# Mutating a minibinder against a PEGA domain-containing protein

The target, a PEGA domain-containing protein from Streptosporangiaceae (possibly one domain of it): MPSLTIALEEGFSGEQVRILLDGEVVFDQADVRTRMQLGMARMLTVEVSPGTHRIQVQVTPQGEPVEMEIDPATAPVVRVSRDVGGLSISASDAPPRYL

The starting binder, 94 residues long: NKFGFDLSKITEENIKDFVTFAETLESEEGVKRIMKEEADVPMTPDEFKENVLIYNMNVLKHFIKETKSKRKREVAKEALEKIQKIYDEFKANQ

The two are predicted to dock like this:
């Protein structure tokens, strides 16, 4: 089964983050915080069926959810960051950033 | 920014956390724990350790260039030196 990597990267400061994949919760944790030494808050891998999936990311207490369609065959790495304008989400085949 | 956090939030106290984190990575158990709990990446423990140590050294190098605080610069240089030694020992044993 193909894998989808979801990285919560910049700008998290203790928010609660919920991630839905095709309407099912795959991540729901409080106190999500970007760690300086990793350059990210959290990274997870989910096994999925081939084909297109829909991801939605929600934050509490503040911010509108973001969502996109993802095909792990072409873009297996999803990146989510947070800034003053809210969440941003993108997908690519580039490996997770450490540098 | 390319470091995933605001460099202005670096303090004298949390510079010590960079050293403590690097020291955690000196053991195979420490690397595997961080990977299991915080960073489920498709890398071997050695690849993860190398990339994270390089990343941390680059963060400190950039902070040393940008900070206007003489004290913070001195503490960051000491931390960078300690992390560089950990990295050099890792590479020598590969």
């Amino acid at each position: 089964m193909p894998s989808l990597t979801i990285a919560l990267e910049e700008g998290f400061s203790g928010e609660q983050v919920r991630i839905l994949l095709d309407g099912e919760v795959v991540f729901d944790q409080a106190d999500v915080r970007t760690r300086m030494q990793l350059g990210m808050a959290r990274m997870l891998t989910v096994e999925v069926s081939p084909g297109t999936h829909r991801i939605q990311v929600q934050v509490t207490p503040q911010g509108e959810p973001v969502e996109m369609e993802i095909d792990p065959a072409t873009a297996p790495v999803v990146r989510v960051s947070r800034d003053v304008g809210g969440l941003s989400i993108s997908a690519s085949d580039a490996p997770p950033r450490y540098l | 920014n390319k470091f995933g956090f605001d460099l202005s939030k670096i303090t004298e106290e949390n510079i010590k956390d960079f050293v403590t984190f690097a020291e955690t990575l000196e053991s195979e158990e420490g690397v595997k724990r961080i990977m299991k709990e915080e960073a489920d990446v498709p890398m071997t423990p050695d690849e993860f350790k190398e990339n994270v140590l390089i990343y941390n050294m680059n963060v400190l190098k950039h902070f040393i260039k940008e900070t206007k605080s003489k004290r913070k610069r001195e503490v960051a240089k000491e931390a960078l030196e300690k992390i560089q030694k950990i990295y050099d020992e890792f590479k020598a044993n590969q």

The site centers on the target loop from Arg35 to Gly39, with the Met43 strand and Tyr98 alongside. Binder Phe5, Phe18 and Phe21 cover the loop, and several binder side chains surround target Leu38.

All structures and binding outcomes here are computed, not measured. Each step mutates the parent, the best binder so far.

## Step 1

What do Phe21→Val, Glu38→Ala, Tyr55→Gln and Asn56→Lys do together?

Result: They are predicted to be severely damaging. All four original residues touch the target loop, with binder Glu38 forming a salt bridge to target Arg35. The variant cannot be placed reliably, so its contacts are unknown.

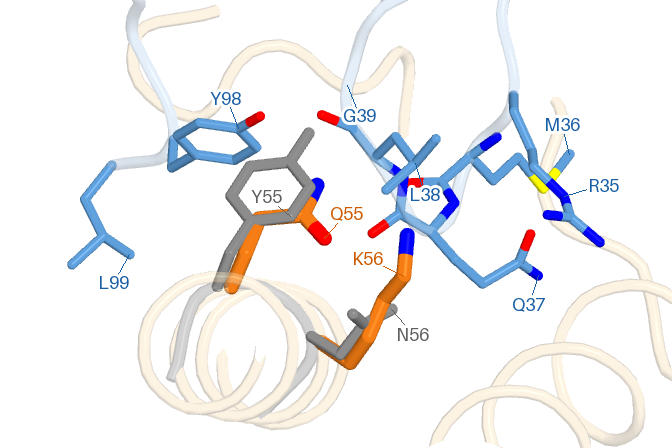
Tyr55→Gln and Asn56→Lys, overlaid on the parent's pose (old side chains gray, new orange), near target Gln37, Leu38 and Tyr98 (blue). These views use one predicted model apiece and draw its polar contacts as dashes; only those that persist from model to model count as bonds in the text.

## Step 2

How does Ala39→Ile fare?

Result: Predicted affinity is much higher, and this becomes the parent. In this binder loop, alanine only grazes the target, whereas isoleucine rests against target Leu38, Met40, Met43 and Tyr98. The larger side chain probably fills an underused space.

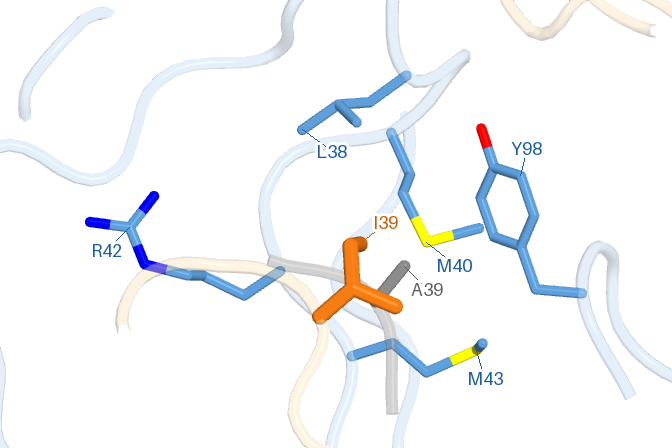
Ala39→Ile with target Leu38, Met40, Met43 and Tyr98.

## Step 3

What follows from Asn1→Ser, Glu47→Gln, Tyr55→Arg and Ile86→Val?

Result: The set is predicted to be advantageous and is kept. Binder Ser1 gains hydrogen bonds to target Glu10. In helix 3, binder Arg55 bonds to the backbone of target Met36 and Gln37, where tyrosine reaches Met36 and Gly39. The other two positions make no lasting target contact, but no mutation can be credited alone.

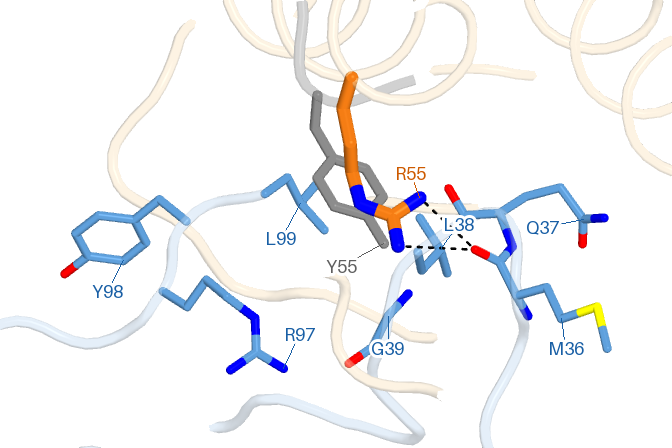
Tyr55→Arg with target Met36, Gln37 and Leu38.

## Step 4

What does Asn14→Tyr do in helix 1?

Result: It underperforms the parent in silico. Tyrosine keeps the contact with target Met36 and adds a hydrogen bond to its backbone. However, binder Ser1 and Arg55 each lose a hydrogen bond, which may outweigh the gain.

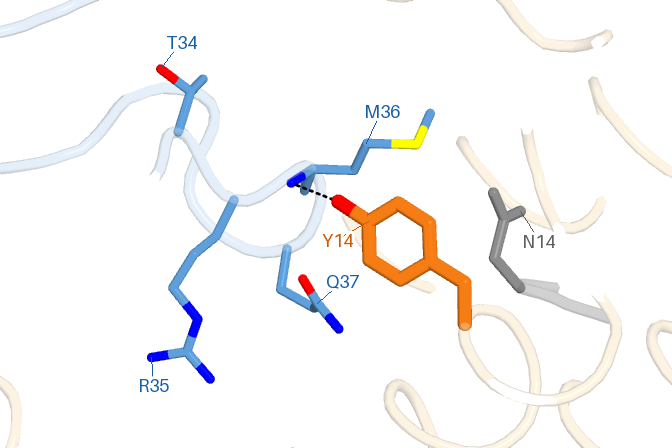
Asn14→Tyr with target Met36 and Gln37.

## Step 5

What about Gly4→Gln, Lys9→Ile, Phe21→Leu and Asn56→Tyr?

Result: Predicted affinity is far lower. In the parent, Phe21 lies across target Arg35, Gln37 and Leu38, and binder Asn56 bonds to that glutamine's backbone. Disturbing either could matter, but no dependable complex emerges to show it.

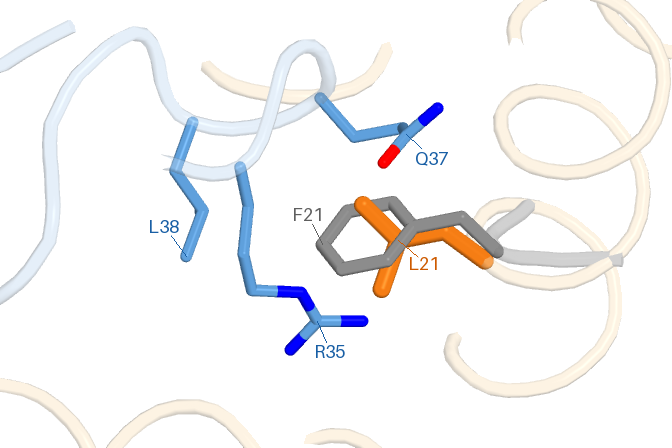
Phe21→Leu, overlaid on the parent's pose, with target Arg35, Gln37 and Leu38.

## Step 6

How do Phe5→Met, Phe21→Tyr, Phe48→Val and Arg55→Val compare with the parent?

Result: They underperform by a wide margin in silico. Binder Val48 loses contact with target Leu99, and valine at binder position 55 cannot supply arginine's hydrogen bonds. Binder Met5 and Tyr21 keep their packing partners, so suspicion falls on the valines, though neither is tested alone.

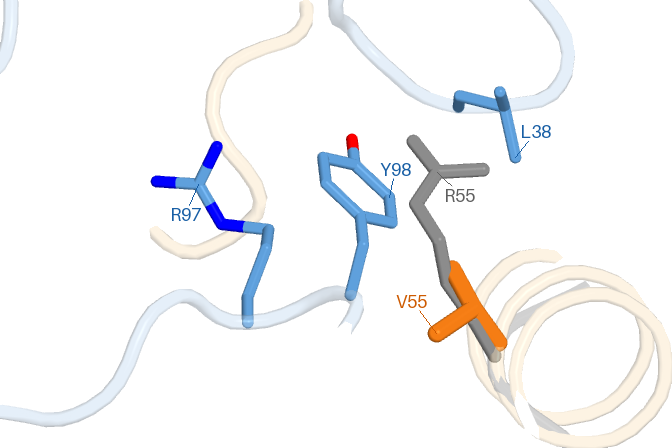
Arg55→Val, with the parent overlaid on the new pose, near target Leu38 and Tyr98.

## Step 7

What is the effect of Phe5→Tyr?

Result: The added hydroxyl is predicted to be damaging. Either ring in this binder loop sits against target Met36. Binder Asp40 loses a hydrogen bond to target Thr45, but the local contacts do not explain the drop.

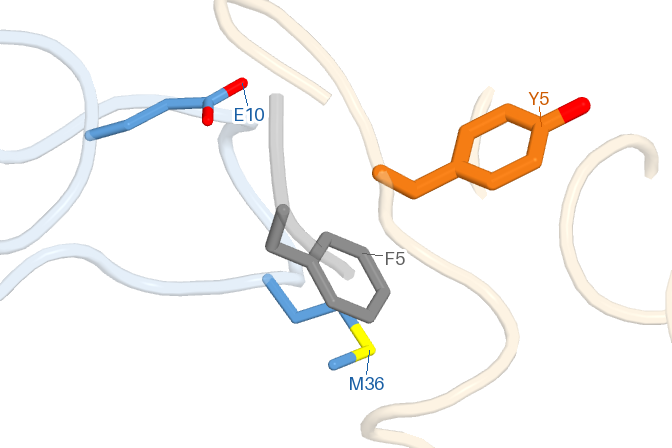
Phe5→Tyr with target Glu10 and Met36.

## Step 8

What happens with Glu38→Ile and Ile39→Leu?

Result: The pair outperforms the parent in silico and is carried forward. At the end of helix 2, binder Ile38 nestles among target Leu38, Met40, Arg42 and Met43, keeping the backbone bond to Met43. Binder Leu39 reaches target Phe27, while binder Glu37 takes over the salt bridge to target Arg35. The pair seems to extend nonpolar packing without sacrificing charge pairing.

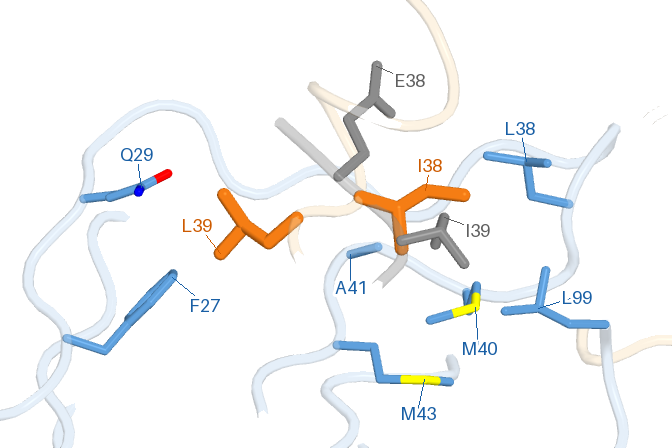
Glu38→Ile and Ile39→Leu with target Phe27, Leu38, Met40 and Met43.

## Step 9

Where do Leu39→Ala and Arg55→Tyr lead?

Result: Predicted affinity is lower. Alanine no longer reaches target Phe27 or Arg42. Tyrosine bonds to target Arg97 but gives up arginine's bonds to the target loop backbone. Either loss could contribute.

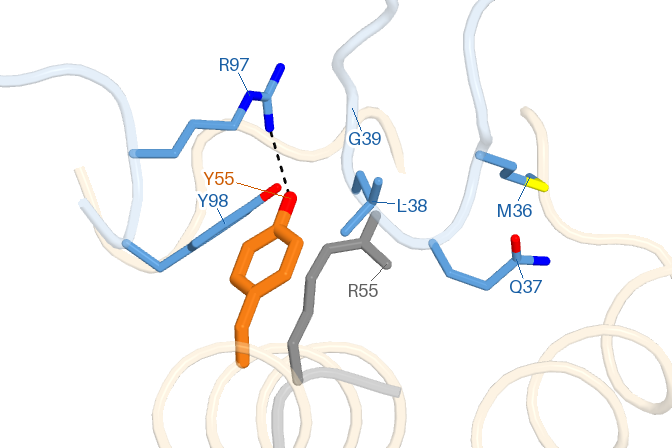
Arg55→Tyr with target Met36, Gln37, Arg97 and Tyr98.

## Step 10

How does the binder respond to Asp40→Asn?

Result: The mutation is predicted to be tolerated, with no clear change, so the parent stays. Both loop residues hydrogen-bond to the backbone of target Met43 and Thr45 and touch Leu44, suggesting that the negative charge is dispensable.

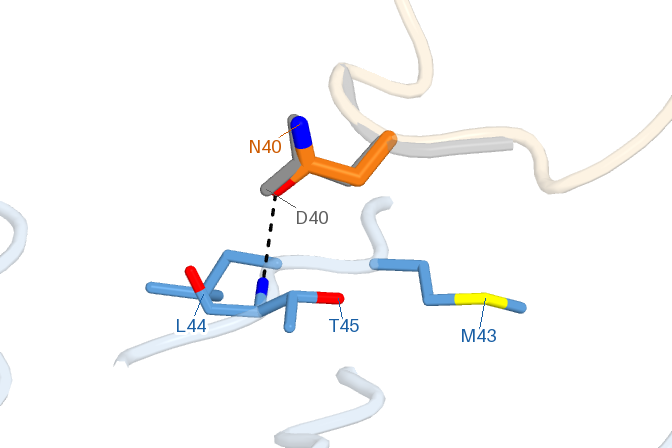
Asp40→Asn with target Met43, Leu44 and Thr45.

## Step 11

What comes of Ile38→Tyr, Leu39→Ala, Asn51→His and Arg55→His?

Result: The combination is predicted to be highly damaging. Binder positions 38 and 40 both lose their backbone bonds to target Met43, and alanine abandons target Phe27. Binder His51 only brushes target Leu99, and binder His55 loses the bond to target Gln37. Weakened pairing along the strand is one plausible cause.

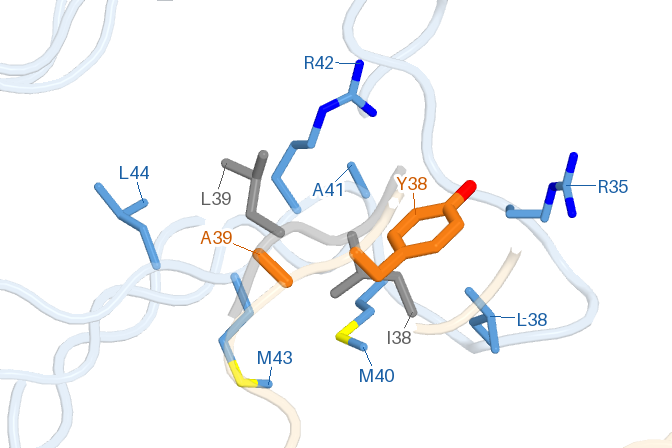
Ile38→Tyr and Leu39→Ala with target Arg35, Leu38, Arg42 and Met43.

## Step 12

How do Phe3→Lys and Phe21→Leu fare?

Result: Predicted affinity is much lower. Binder Leu21 retains target Gln37 and Leu38 but loses Arg35, perhaps for lack of a broad ring. Binder Ser1 also releases target Glu10. Binder Phe3 hardly meets the target and lysine makes no stable contact, yet that mutation may share the blame.

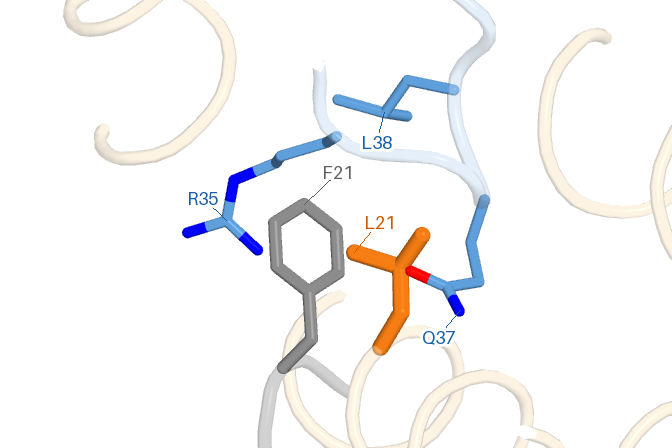
Phe21→Leu with target Arg35, Gln37 and Leu38.

## Step 13

What do Ser1→Tyr, Lys2→Trp, Asp40→Tyr and Val52→Gln bring?

Result: In silico, the variant underperforms. Neither new N-terminal ring settles on the target, and the bonds to target Glu10 disappear. Binder Tyr40 lies along the strand but drops the bond to target Thr45. A new bond from binder Gln52 to the backbone of target Tyr98 apparently fails to compensate.

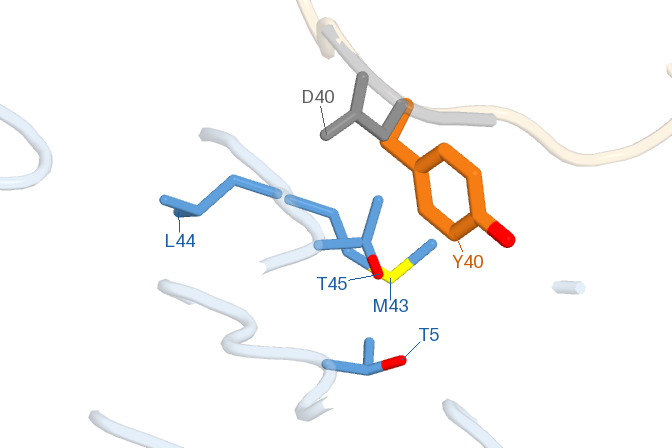
Asp40→Tyr with target Met43, Leu44 and Thr45.

## Step 14

What about Asn14→His, Ile34→Thr, Leu39→Phe and Pro42→Lys?

Result: Together they are predicted to be strongly damaging. Binder His14 and Thr34 keep their partners, while binder Phe39 trades target Arg42 for Leu44. Binder Lys42 now leans on target Thr45, and binder Phe48 leaves target Leu38. Poorer nonpolar cover for that leucine is possible, but the contacts do not clearly explain so large a fall.

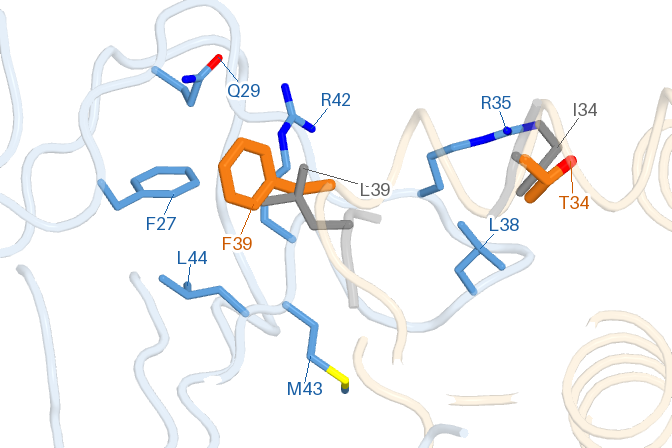
Leu39→Phe and Ile34→Thr with target Phe27, Leu38 and Leu44.

## Step 15

What happens with Asn14→Glu and Ile38→Tyr?

Result: Predicted affinity is lower than the parent's. Binder Glu14 still touches target Met36. Tyrosine bonds to target Arg35 but forfeits isoleucine's packing against Met40, Arg42 and Met43, and binder Glu37 loses its salt bridge. The ring may fit this spot less well.

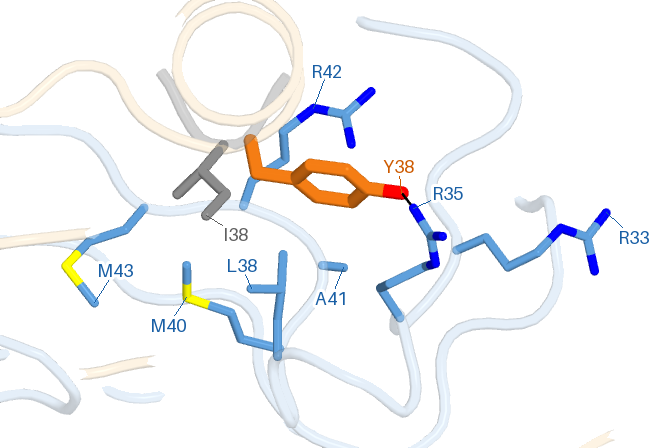
Ile38→Tyr with target Arg35, Leu38, Met40 and Met43.

## Step 16

What does Leu39→Gln do?

Result: It is predicted to be tolerated, about level with the parent, which is retained. Packing against target Phe27 and Arg42 gives way to a hydrogen bond with target Gln29, seemingly an even trade.

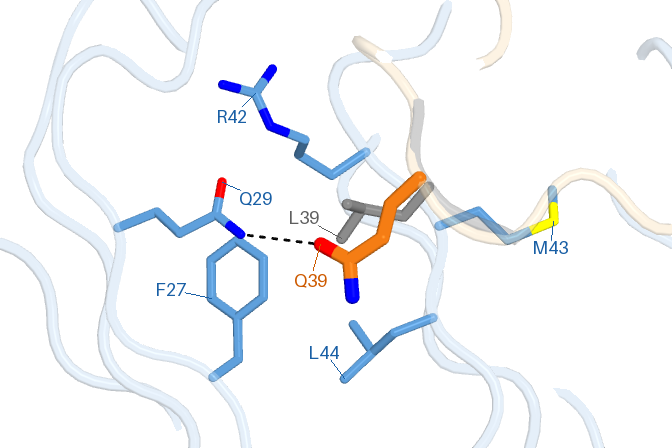
Leu39→Gln with target Phe27, Gln29 and Arg42.

## What this target wants

The best design overall comes from step 8: SKFGFDLSKITEENIKDFVTFAETLESEEGVKRIMKEILDVPMTPDQFKENVLIRNMNVLKHFIKETKSKRKREVAKEALEKIQKVYDEFKANQ

It accumulates steps 2, 3 and 8, differing from the start by Asn1→Ser, Glu38→Ile, Ala39→Leu, Glu47→Gln, Tyr55→Arg and Ile86→Val. Its predicted affinity is far higher, and its interface is modelled with confidence.

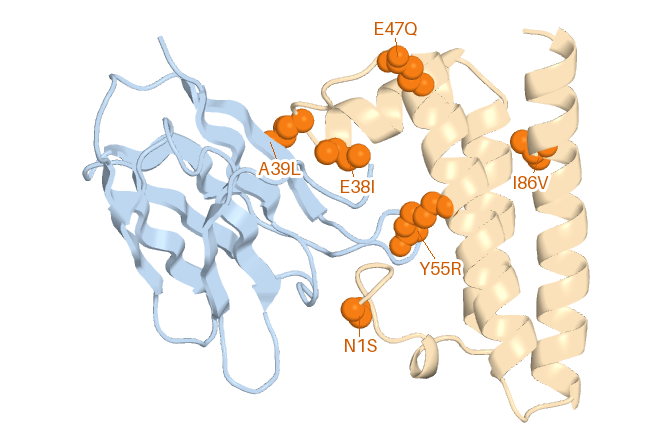
The final complex, with the target pale blue, the binder pale orange and side chains that differ from the start as orange spheres.

The predictions favor nonpolar cover for the target loop: binder Phe5 and Phe18 over target Met36, and binder Phe21, Ile34, Ile38, Phe48 and Val52 around target Leu38. Binder position 39 appears to need more reach than alanine offers, though glutamine serves about as well as leucine.

The favored design also pairs the backbone of binder positions 38 and 40 with target Met43, with either aspartate or asparagine at 40. Binder Arg55 and Asn56 hydrogen-bond to the target loop backbone, while binder Ser1 and Glu37 engage target Glu10 and Arg35, respectively.

The predictions argue against tyrosine at binder positions 5 and 14. On the weaker evidence of combined mutations, they also discourage shrinking binder Phe21 or Phe48, replacing Arg55, or putting tyrosine at position 38.